Q: One aspartate on the target, a STAS domain-containing protein, sits near the end of a helix, ringed by hydrogen bonds from a nanobody. How does the rest of the binder fit around it?

Target: MVDLTLGSTANRDEVMDLFSKIKDAFAAGQDIKLDASAAEDMSPILAQVILSAGRTASDSGHGFTLVSPSPAMIDAFQGYGLFADLMTIPME

Starting nanobody: QVQLQESGGGLVQAGGSLRLSCAASGRTISDYNMGWFRKAPGKEREFVAAITWFFGVTYYADSVKGRFAFSRDNAKNTVYLQMNSLKPEDTAVYYCVANKGGSGRVRREEGYDYWGQGTQVTVSS

Modelled complex:
Amino acid sequence: MVDLTLGSTANRDEVMDLFSKIKDAFAAGQDIKLDASAAEDMSPILAQVILSAGRTASDSGHGFTLVSPSPAMIDAFQGYGLFADLMTIPME
Amino acid sequence: QVQLQESGGGLVQAGGSLRLSCAASGRTISDYNMGWFRKAPGKEREFVAAITWFFGVTYYADSVKGRFAFSRDNAKNTVYLQMNSLKPEDTAVYYCVANKGGSGRVRREEGYDYWGQGTQVTVSS
């Protein structure tokens, strides 16, 4: 199990860091919990990384769970037309 | 709607190396998980390696881990399997496989919709 946390915002370097941590966790056969309670800003690329992690977890037979996704995160996915895709990811 | 063509197979002495290539056409592979399976005479088809679509995570069968390296080149729509320290038990027909990301398990042959025709690898002692 790997516990990851989103900050309130994420610049390009921080998104790439998250990408690398998710990749490394799956390569190690680890499940992931991503705490999204502090998220205030959600770029399209960050949204894509999160959705792709959900699909990759399914492909790899590992878990990816969103923990306490903030209202701002949910609103952003809804604004991008990605709410249904977001709801395919297990949440706590 | 994806066609896969393997190349690079052949005869090699034990301890040698080969690089297999798989060129895809019909669709770009950027949205696809890619893999390799092999079939030796008298044995079931077995998983060799996979590389996931978005993150590029690689998985290997225990029997090849540390000896084989799987990579992808999305610009050339091609994947490669570098096979080092080859053993006679690696002798098989090697199949390139693909499925769209999110559509099936990458280590199971049932997870793949697209299969190449295969390339023979023969490792002599």

A: The structures are modeled, so every effect on binding is a prediction, not a measurement. Numbering runs sequentially along each chain, with no antibody scheme. That aspartate is Asp59, hydrogen-bonded to the binder's Asn33 in CDR1 and to the CDR3 backbone. From CDR2, Phe54 and Phe55 lie against the target helices carrying Phe19 and Val49.

Q: Each trial modifies the parent, the best design so far. What does the CDR3 swap p.Gly101Pro do?

A: Gly101 only grazes target Arg55 and Asp59. Predicted binding is stronger, and this becomes the parent. Pro101 rests against Arg55, though hydrogen bonds from binder Tyr59 to target Phe26 and binder Ser103 to target Asp59 disappear. Proline may help by adding contact and stiffening the loop.

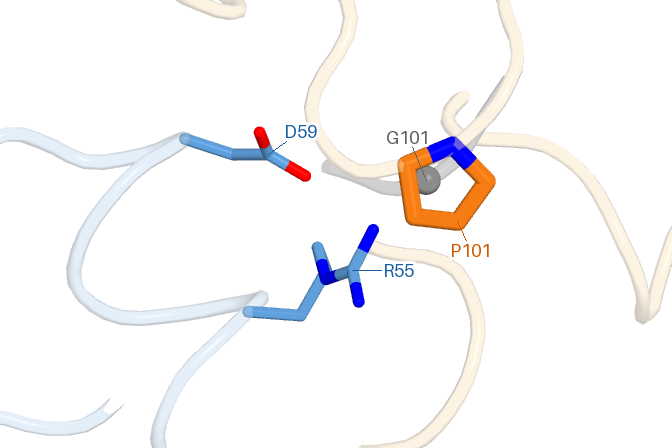
The swap p.Gly101Pro beside target Arg55 and Asp59, with the old residue gray, the new one orange and the target blue. Only one of the repeated predictions is pictured each time, with dashes for its possible hydrogen bonds; a bond that most other predictions lack is treated as absent in the text.

Q: What about p.Val106Ile, further along CDR3?

A: Val106 lies against target Asp59, and their backbones share a hydrogen bond. The score is essentially unchanged, so the parent stays. Isoleucine keeps those contacts and reaches target Ser60, while binder Phe55 picks up target Phe26. The extra packing apparently adds little.

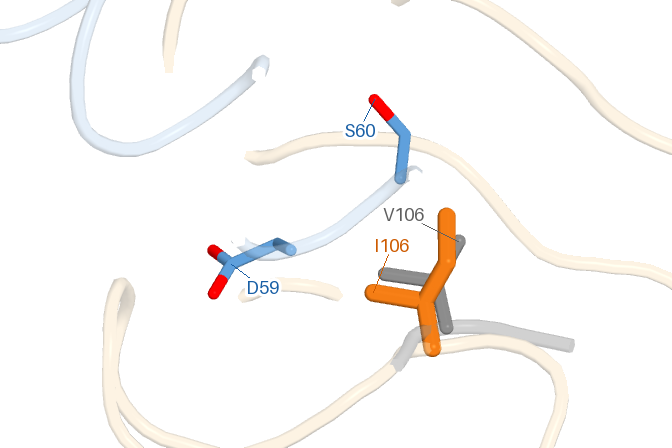
The swap p.Val106Ile with target Asp59 and Ser60.

Q: And p.Phe55Thr in CDR2?

A: Phe55 nestles among target Phe19, Ile22, Lys23, Val49, Ser52, Ala53 and Thr56, with a backbone hydrogen bond to Lys23. Predicted binding is far weaker, and no reliable pose emerges. Threonine is probably too small and polar to fill this largely hydrophobic patch.

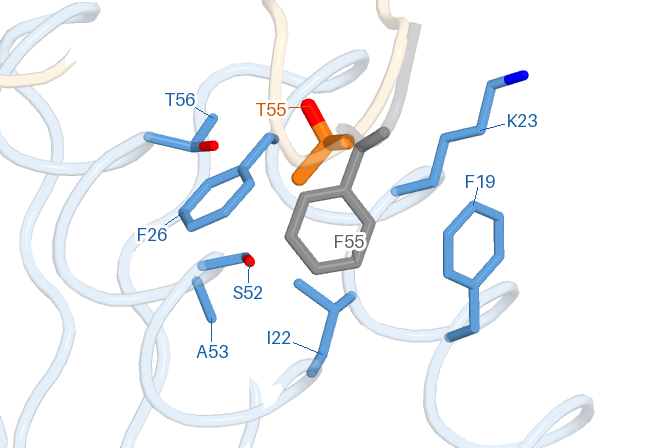
The swap p.Phe55Thr, overlaid on the parent's pose, among target Phe19, Ile22, Lys23, Phe26 and Ala53.

Q: Next door, how does p.Gly56Ser fare?

A: Gly56 just brushes target Lys23. The variant scores about level with the parent, which is retained. Serine makes the same faint contact, so its hydroxyl seems to find nothing useful.

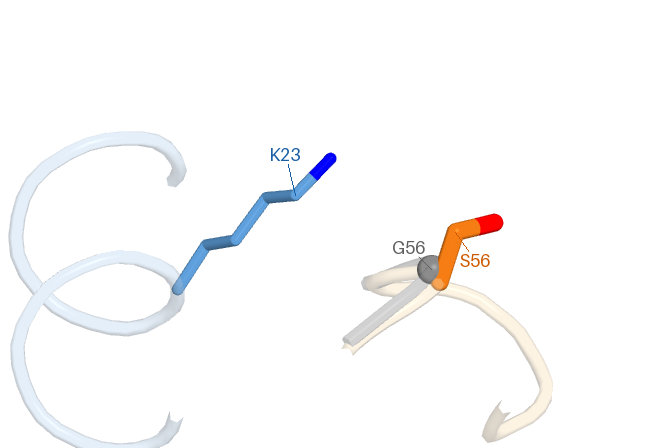
The swap p.Gly56Ser near target Lys23.

Q: What happens with p.Tyr59Gly?

A: In the parent, this CDR2 tyrosine leans on target Ser60 and hydrogen-bonds to Ser60 and His62. The variant is far inferior by the score and cannot be placed with confidence. Removing the ring likely takes away a supporting surface, and glycine may also loosen the binder's backbone.

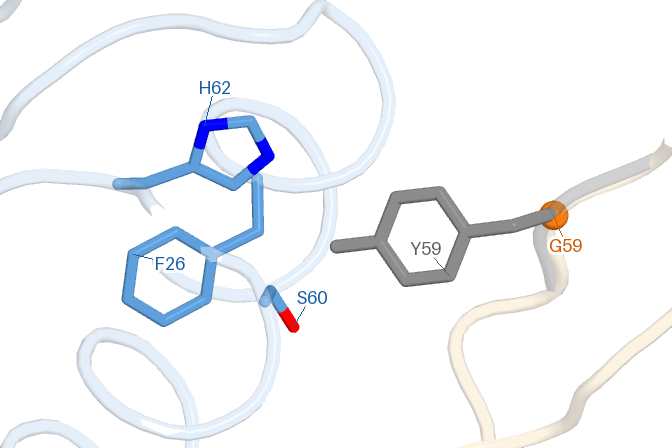
The swap p.Tyr59Gly, overlaid on the parent's pose, with target Phe26, Ser60 and His62.

Q: Suppose p.Gly56Asp, p.Arg105Asn, p.Val106Ile and p.Gly111Ser come together?

A: Gly56 skims target Lys23. In CDR3, Arg105 touches target Gly61 and hydrogen-bonds to the Ser58 backbone, Val106 holds target Asp59, and Gly111 has no steady contact. The combination is superior by the score, and all four swaps carry forward. Asp56 still only skims Lys23, Asn105 merely grazes Asp59, Ile106 keeps valine's contacts, and Ser111 stays unengaged. These contacts don't explain the gain, and no single swap can take the credit.

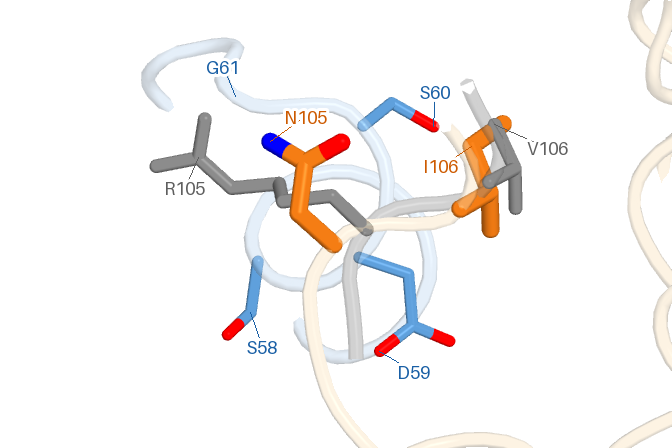
The swaps p.Arg105Asn and p.Val106Ile along target Ser58, Asp59, Ser60 and Gly61.

Q: What comes of pairing p.Trp53Asn with p.Asn99Lys?

A: Trp53 in CDR2 covers target Ser52 and Arg55, while Asn99 in CDR3 has no stable partner on the target. Predicted binding is stronger, making this the new parent. Lys99 forms a salt bridge with target Asp59, and Asn53 hardly reaches target Thr56. Binder Phe55 gains target Phe26, binder Val57 leaves target Lys23, and binder Tyr59 loses its hydrogen bond to target Ser60. The charge pairing plausibly outweighs the lost packing, but neither swap is tested alone.

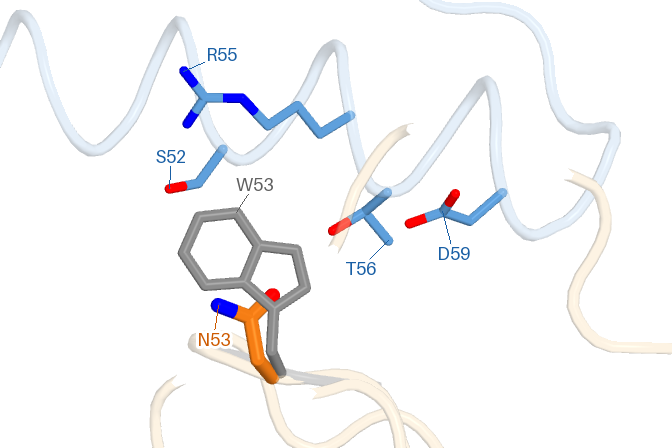
The swap p.Trp53Asn with target Ser52, Arg55, Thr56 and Asp59.

Q: How about p.Phe55Trp, p.Asp56Arg, p.Val57Thr and p.Tyr59Phe, all in CDR2?

A: Phe55 fills its hydrophobic patch, Asp56 grazes target Lys23, Val57 meets target Phe26 and Ala27, and Tyr59 rests on target Ser60 and His62. This set scores far below the parent, with no trustworthy pose. Tryptophan may be too bulky, arginine may repel Lys23, and threonine puts a hydroxyl against a nonpolar surface, but their effects can't be separated.

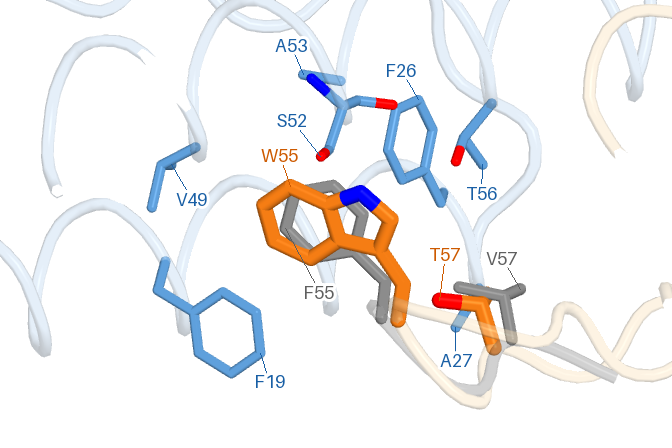
The swaps p.Phe55Trp and p.Val57Thr with target Phe19, Phe26, Ala27, Val49 and Thr56.

Q: And p.Asp56Gly with p.Tyr59Trp?

A: Asp56 has only its glancing contact with target Lys23, and Tyr59 lies over target Ser60 and His62. Predicted binding is weaker. Gly56 still grazes Lys23, while Trp59 keeps the tyrosine's partners and adds target Phe26. The contacts leave the drop unexplained: the larger ring, the lost charge or both could be responsible.

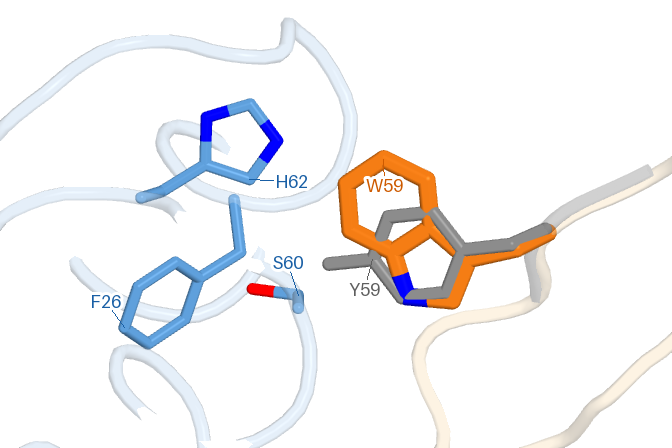
The swap p.Tyr59Trp against target Phe26, Ser60 and His62.

Q: Back in CDR3, what does p.Gly104His do?

A: Gly104 lightly brushes target Asp59. By the score, the variant is inferior. His104 presses against Asp59, and the salt bridge from binder Lys99 is lost. The added side chain seems to displace a more valuable interaction.

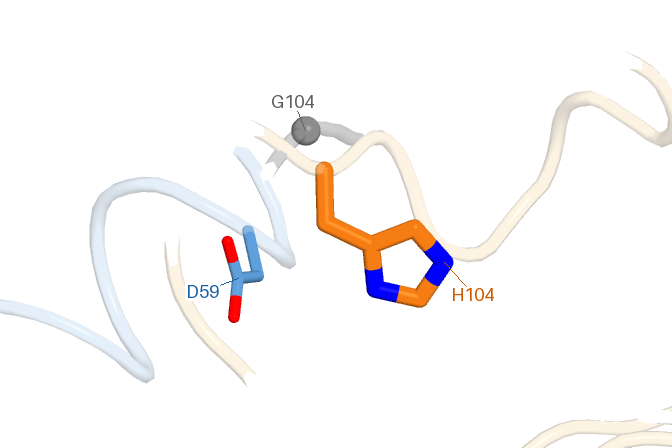
The swap p.Gly104His beside target Asp59.

Q: What of the trial with p.Asn53Tyr, p.Phe55Gln, p.Pro101His and p.Gly104Arg?

A: Asn53 and Gly104 skim target Thr56 and Asp59 respectively, Phe55 sits between the helices, and Pro101 contacts target Arg55. Binding is predicted to be much weaker, and the pose is uncertain. Polar glutamine in the hydrophobic patch is a likely cause, though the other swaps may contribute.

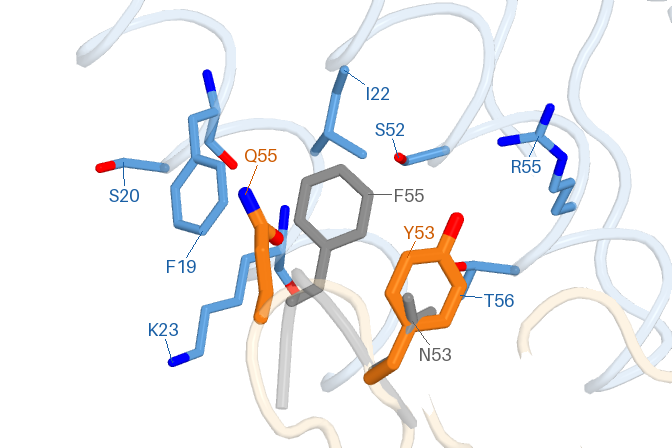
The swaps p.Phe55Gln and p.Asn53Tyr, overlaid on the parent's pose, near target Phe19, Lys23, Ser52 and Arg55.

Q: How do p.Phe55Tyr and p.Arg107Lys fare together?

A: Phe55 spans the patch from target Phe19 to Thr56, and Arg107 in CDR3 hydrogen-bonds to the backbone of target Ser60. The pair is far inferior by the score. Tyr55 touches only target Phe19, Ser20 and Lys23, and Lys107 has no steady partner. Binder Phe54 shifts from target Gln48 and Val49 to Ile22, Lys23 and Phe26, while binder Val57 loses Phe26. The cost of burying a hydroxyl may push the ring out and rearrange the loop.

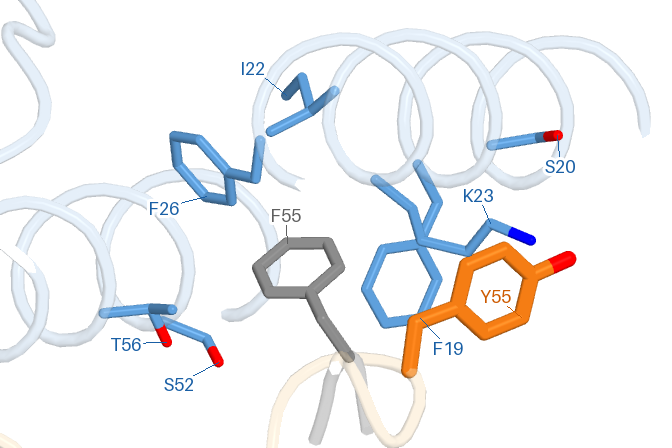
The swap p.Phe55Tyr with target Phe19, Ser20, Ile22, Lys23 and Phe26.

Q: What follows from p.Asn53Asp plus p.Ile106Met?

A: Asn53 grazes target Thr56, while Ile106 touches target Asp59 and Ser60 and bonds to the Asp59 backbone. Predicted binding hardly moves, and the parent stands. Met106 preserves those contacts, Asp53 brings a like charge near Asp59, and binder Arg107 loses its bond to Ser60. These changes are either minor or offset one another.

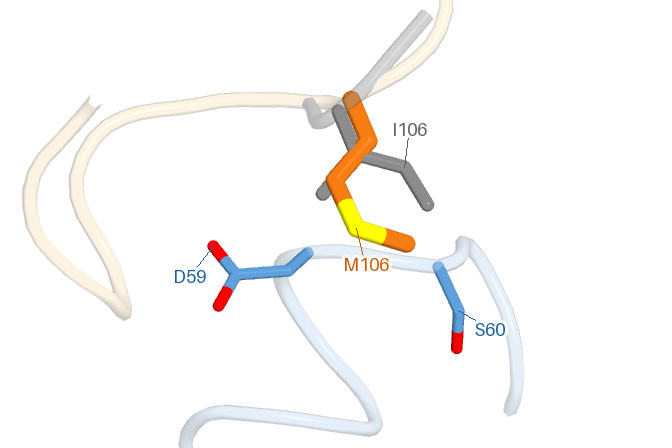
The swap p.Ile106Met with target Asp59 and Ser60.

Q: And p.Arg107Lys alone?

A: Arg107 donates a hydrogen bond to the backbone of target Ser60. The result is roughly a tie by the score, so arginine stays. Lys107 makes no lasting contact, suggesting that the bond is dispensable. That points to p.Phe55Tyr as the main liability in the earlier pair.

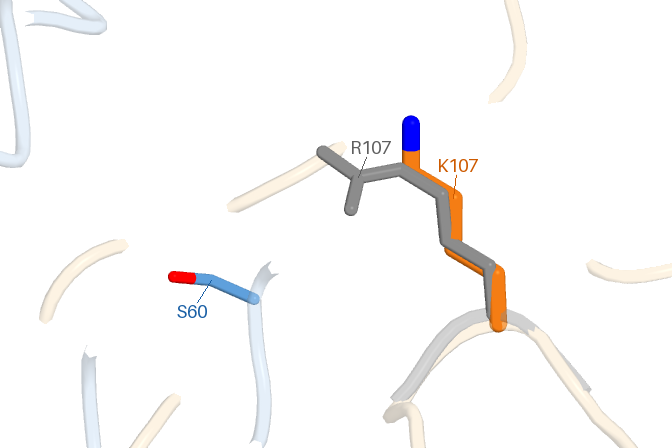
The swap p.Arg107Lys near target Ser60.

Q: What about p.Phe54Met, p.Phe55Arg, p.Asn105His and p.Ile106Tyr?

A: Phe54 lies against target Phe19, Gln48, Val49 and Ser52, beside Phe55 in its patch. Asn105 brushes target Asp59 and Gly61, and Ile106 holds Asp59 and Ser60. Far weaker binding is predicted, without a dependable pose. Burying arginine's charge would probably be costly, although this trial doesn't isolate it.

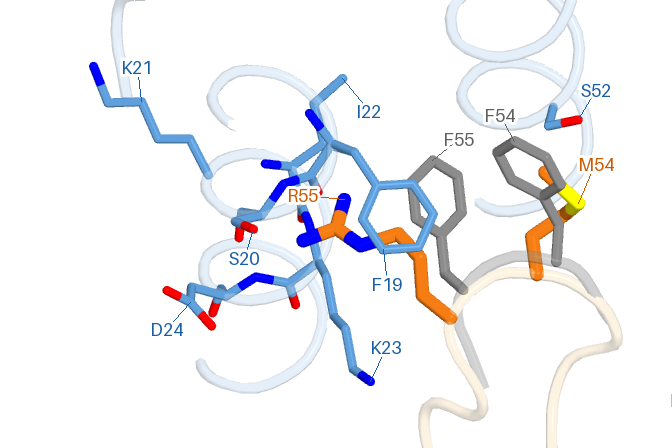
The swaps p.Phe55Arg and p.Phe54Met, overlaid on the parent's pose, near target Phe19, Ile22, Lys23 and Ser52.

Q: How does p.Gly102Phe turn out?

A: Gly102, in CDR3, hydrogen-bonds to target Asp59 through its backbone. The score puts this variant far below the parent. Phe102 keeps the bond and meets target Arg55, Ser58 and Thr88, and binder Tyr59 regains its bond to target Ser60. However, binder Phe54 loses target Gln48 and Val49, and binder Phe55 loses its backbone bond to target Lys23. The new bulk may lever CDR2 out of position.

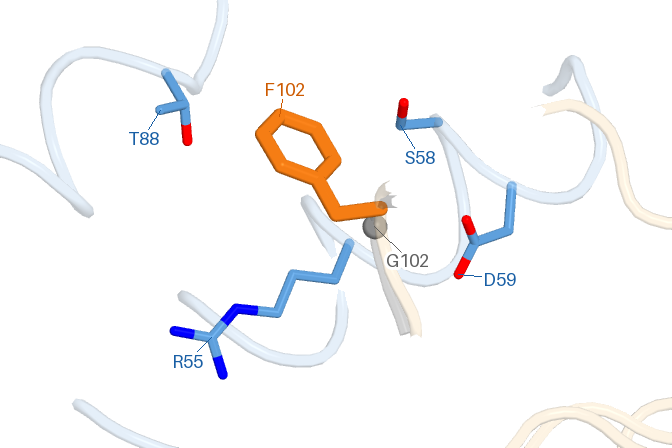
The swap p.Gly102Phe among target Arg55, Ser58, Asp59 and Thr88.

Q: What happens with p.Phe54Asn, p.Phe55Ala, p.Pro101Glu and p.Arg107Asn?

A: The phenylalanines cover the surface around target Phe19, Pro101 meets target Arg55, and Arg107 bonds to target Ser60. Predicted binding is much weaker, and the binder's placement is unresolved. Losing both rings likely strips out the hydrophobic core of the interface, though each swap's share is unknown.

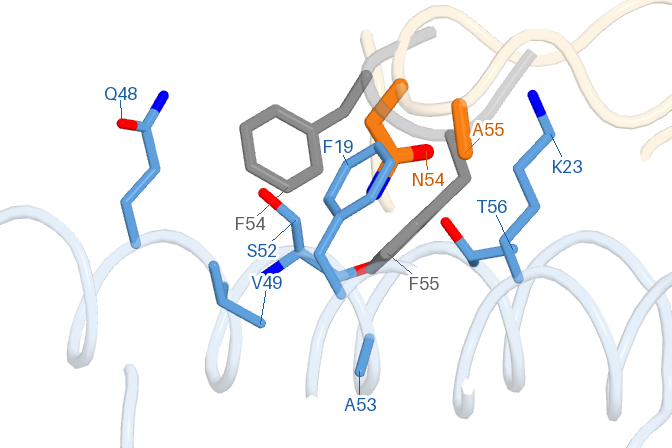
The swaps p.Phe55Ala and p.Phe54Asn, overlaid on the parent's pose, with target Phe19, Lys23, Gln48, Val49 and Ser52.

Q: And p.Phe55Val, p.Ser103Trp, p.Gly104Thr and p.Arg107Ile?

A: Phe55 occupies its patch, Ser103 and Gly104 skim target Asp59, and Arg107 reaches the backbone of target Ser60. This design is far inferior by the score and yields no convincing pose. Valine is hydrophobic but may be too short, and the larger CDR3 residues could crowd Asp59.

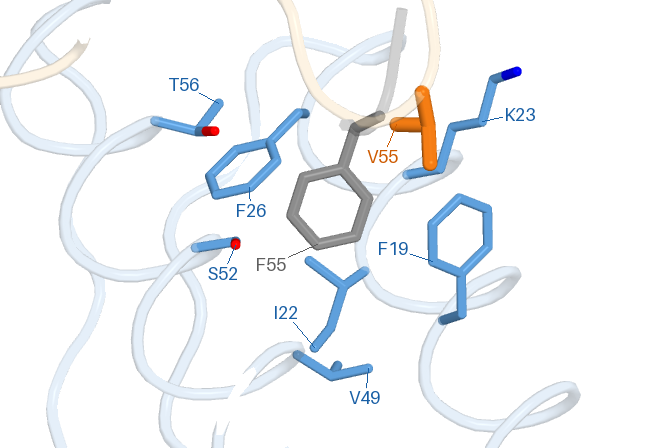
The swap p.Phe55Val, overlaid on the parent's pose, among target Phe19, Ile22, Lys23, Phe26 and Val49.

Q: What does p.Tyr59Phe do by itself?

A: Tyr59 rests on target Ser60 and His62. Predicted binding is about the same, and the parent is kept. Phe59 makes the same contacts, so the ring appears to matter more than the hydroxyl.

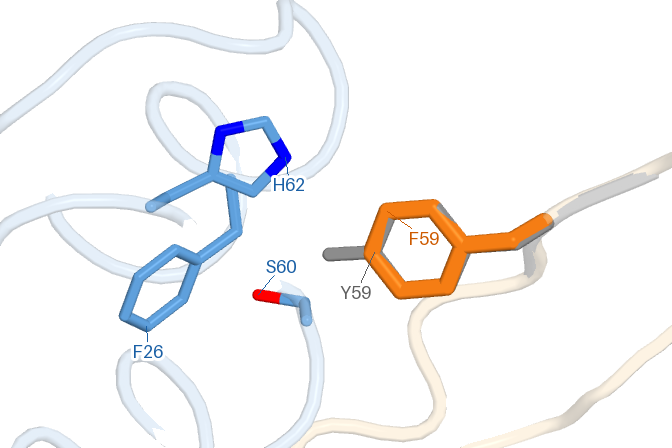
The swap p.Tyr59Phe with target Phe26, Ser60 and His62.

Q: Which design is best overall?

A: The current parent, which carries p.Trp53Asn, p.Gly56Asp, p.Asn99Lys, p.Gly101Pro, p.Arg105Asn, p.Val106Ile and p.Gly111Ser. It is far superior to the start by the score, and its interface is predicted with confidence.

Final nanobody: QVQLQESGGGLVQAGGSLRLSCAASGRTISDYNMGWFRKAPGKEREFVAAITNFFDVTYYADSVKGRFAFSRDNAKNTVYLQMNSLKPEDTAVYYCVAKKPGSGNIRREESYDYWGQGTQVTVSS

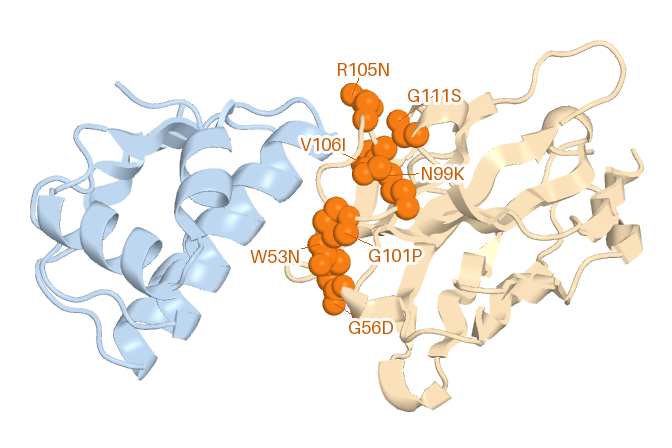
The final complex, with the target pale blue, the binder pale orange and side chains that differ from the start as orange spheres.

Q: So what does this target want from a binder?

A: The predictions favor phenylalanine at binder position 55, set between the target's helices and flanked by nonpolar Phe54 and Val57, though those neighbors are never varied alone. At binder position 59 they favor a tyrosine or phenylalanine ring over target Ser60 and His62.

Around target Asp59, the favored arrangement has hydrogen bonds from binder Asn33 and the backbone at 102 and 106, plus a salt bridge from Lys99, which arrives together with Asn53. Proline suits position 101, against target Arg55. There is latitude at 106 for valine, isoleucine or apparently methionine, and at 107 for lysine.

The predictions argue against replacing Phe55, removing the ring at 59, or putting bulky side chains in place of Gly102 or Gly104, where new contacts come at the expense of existing ones.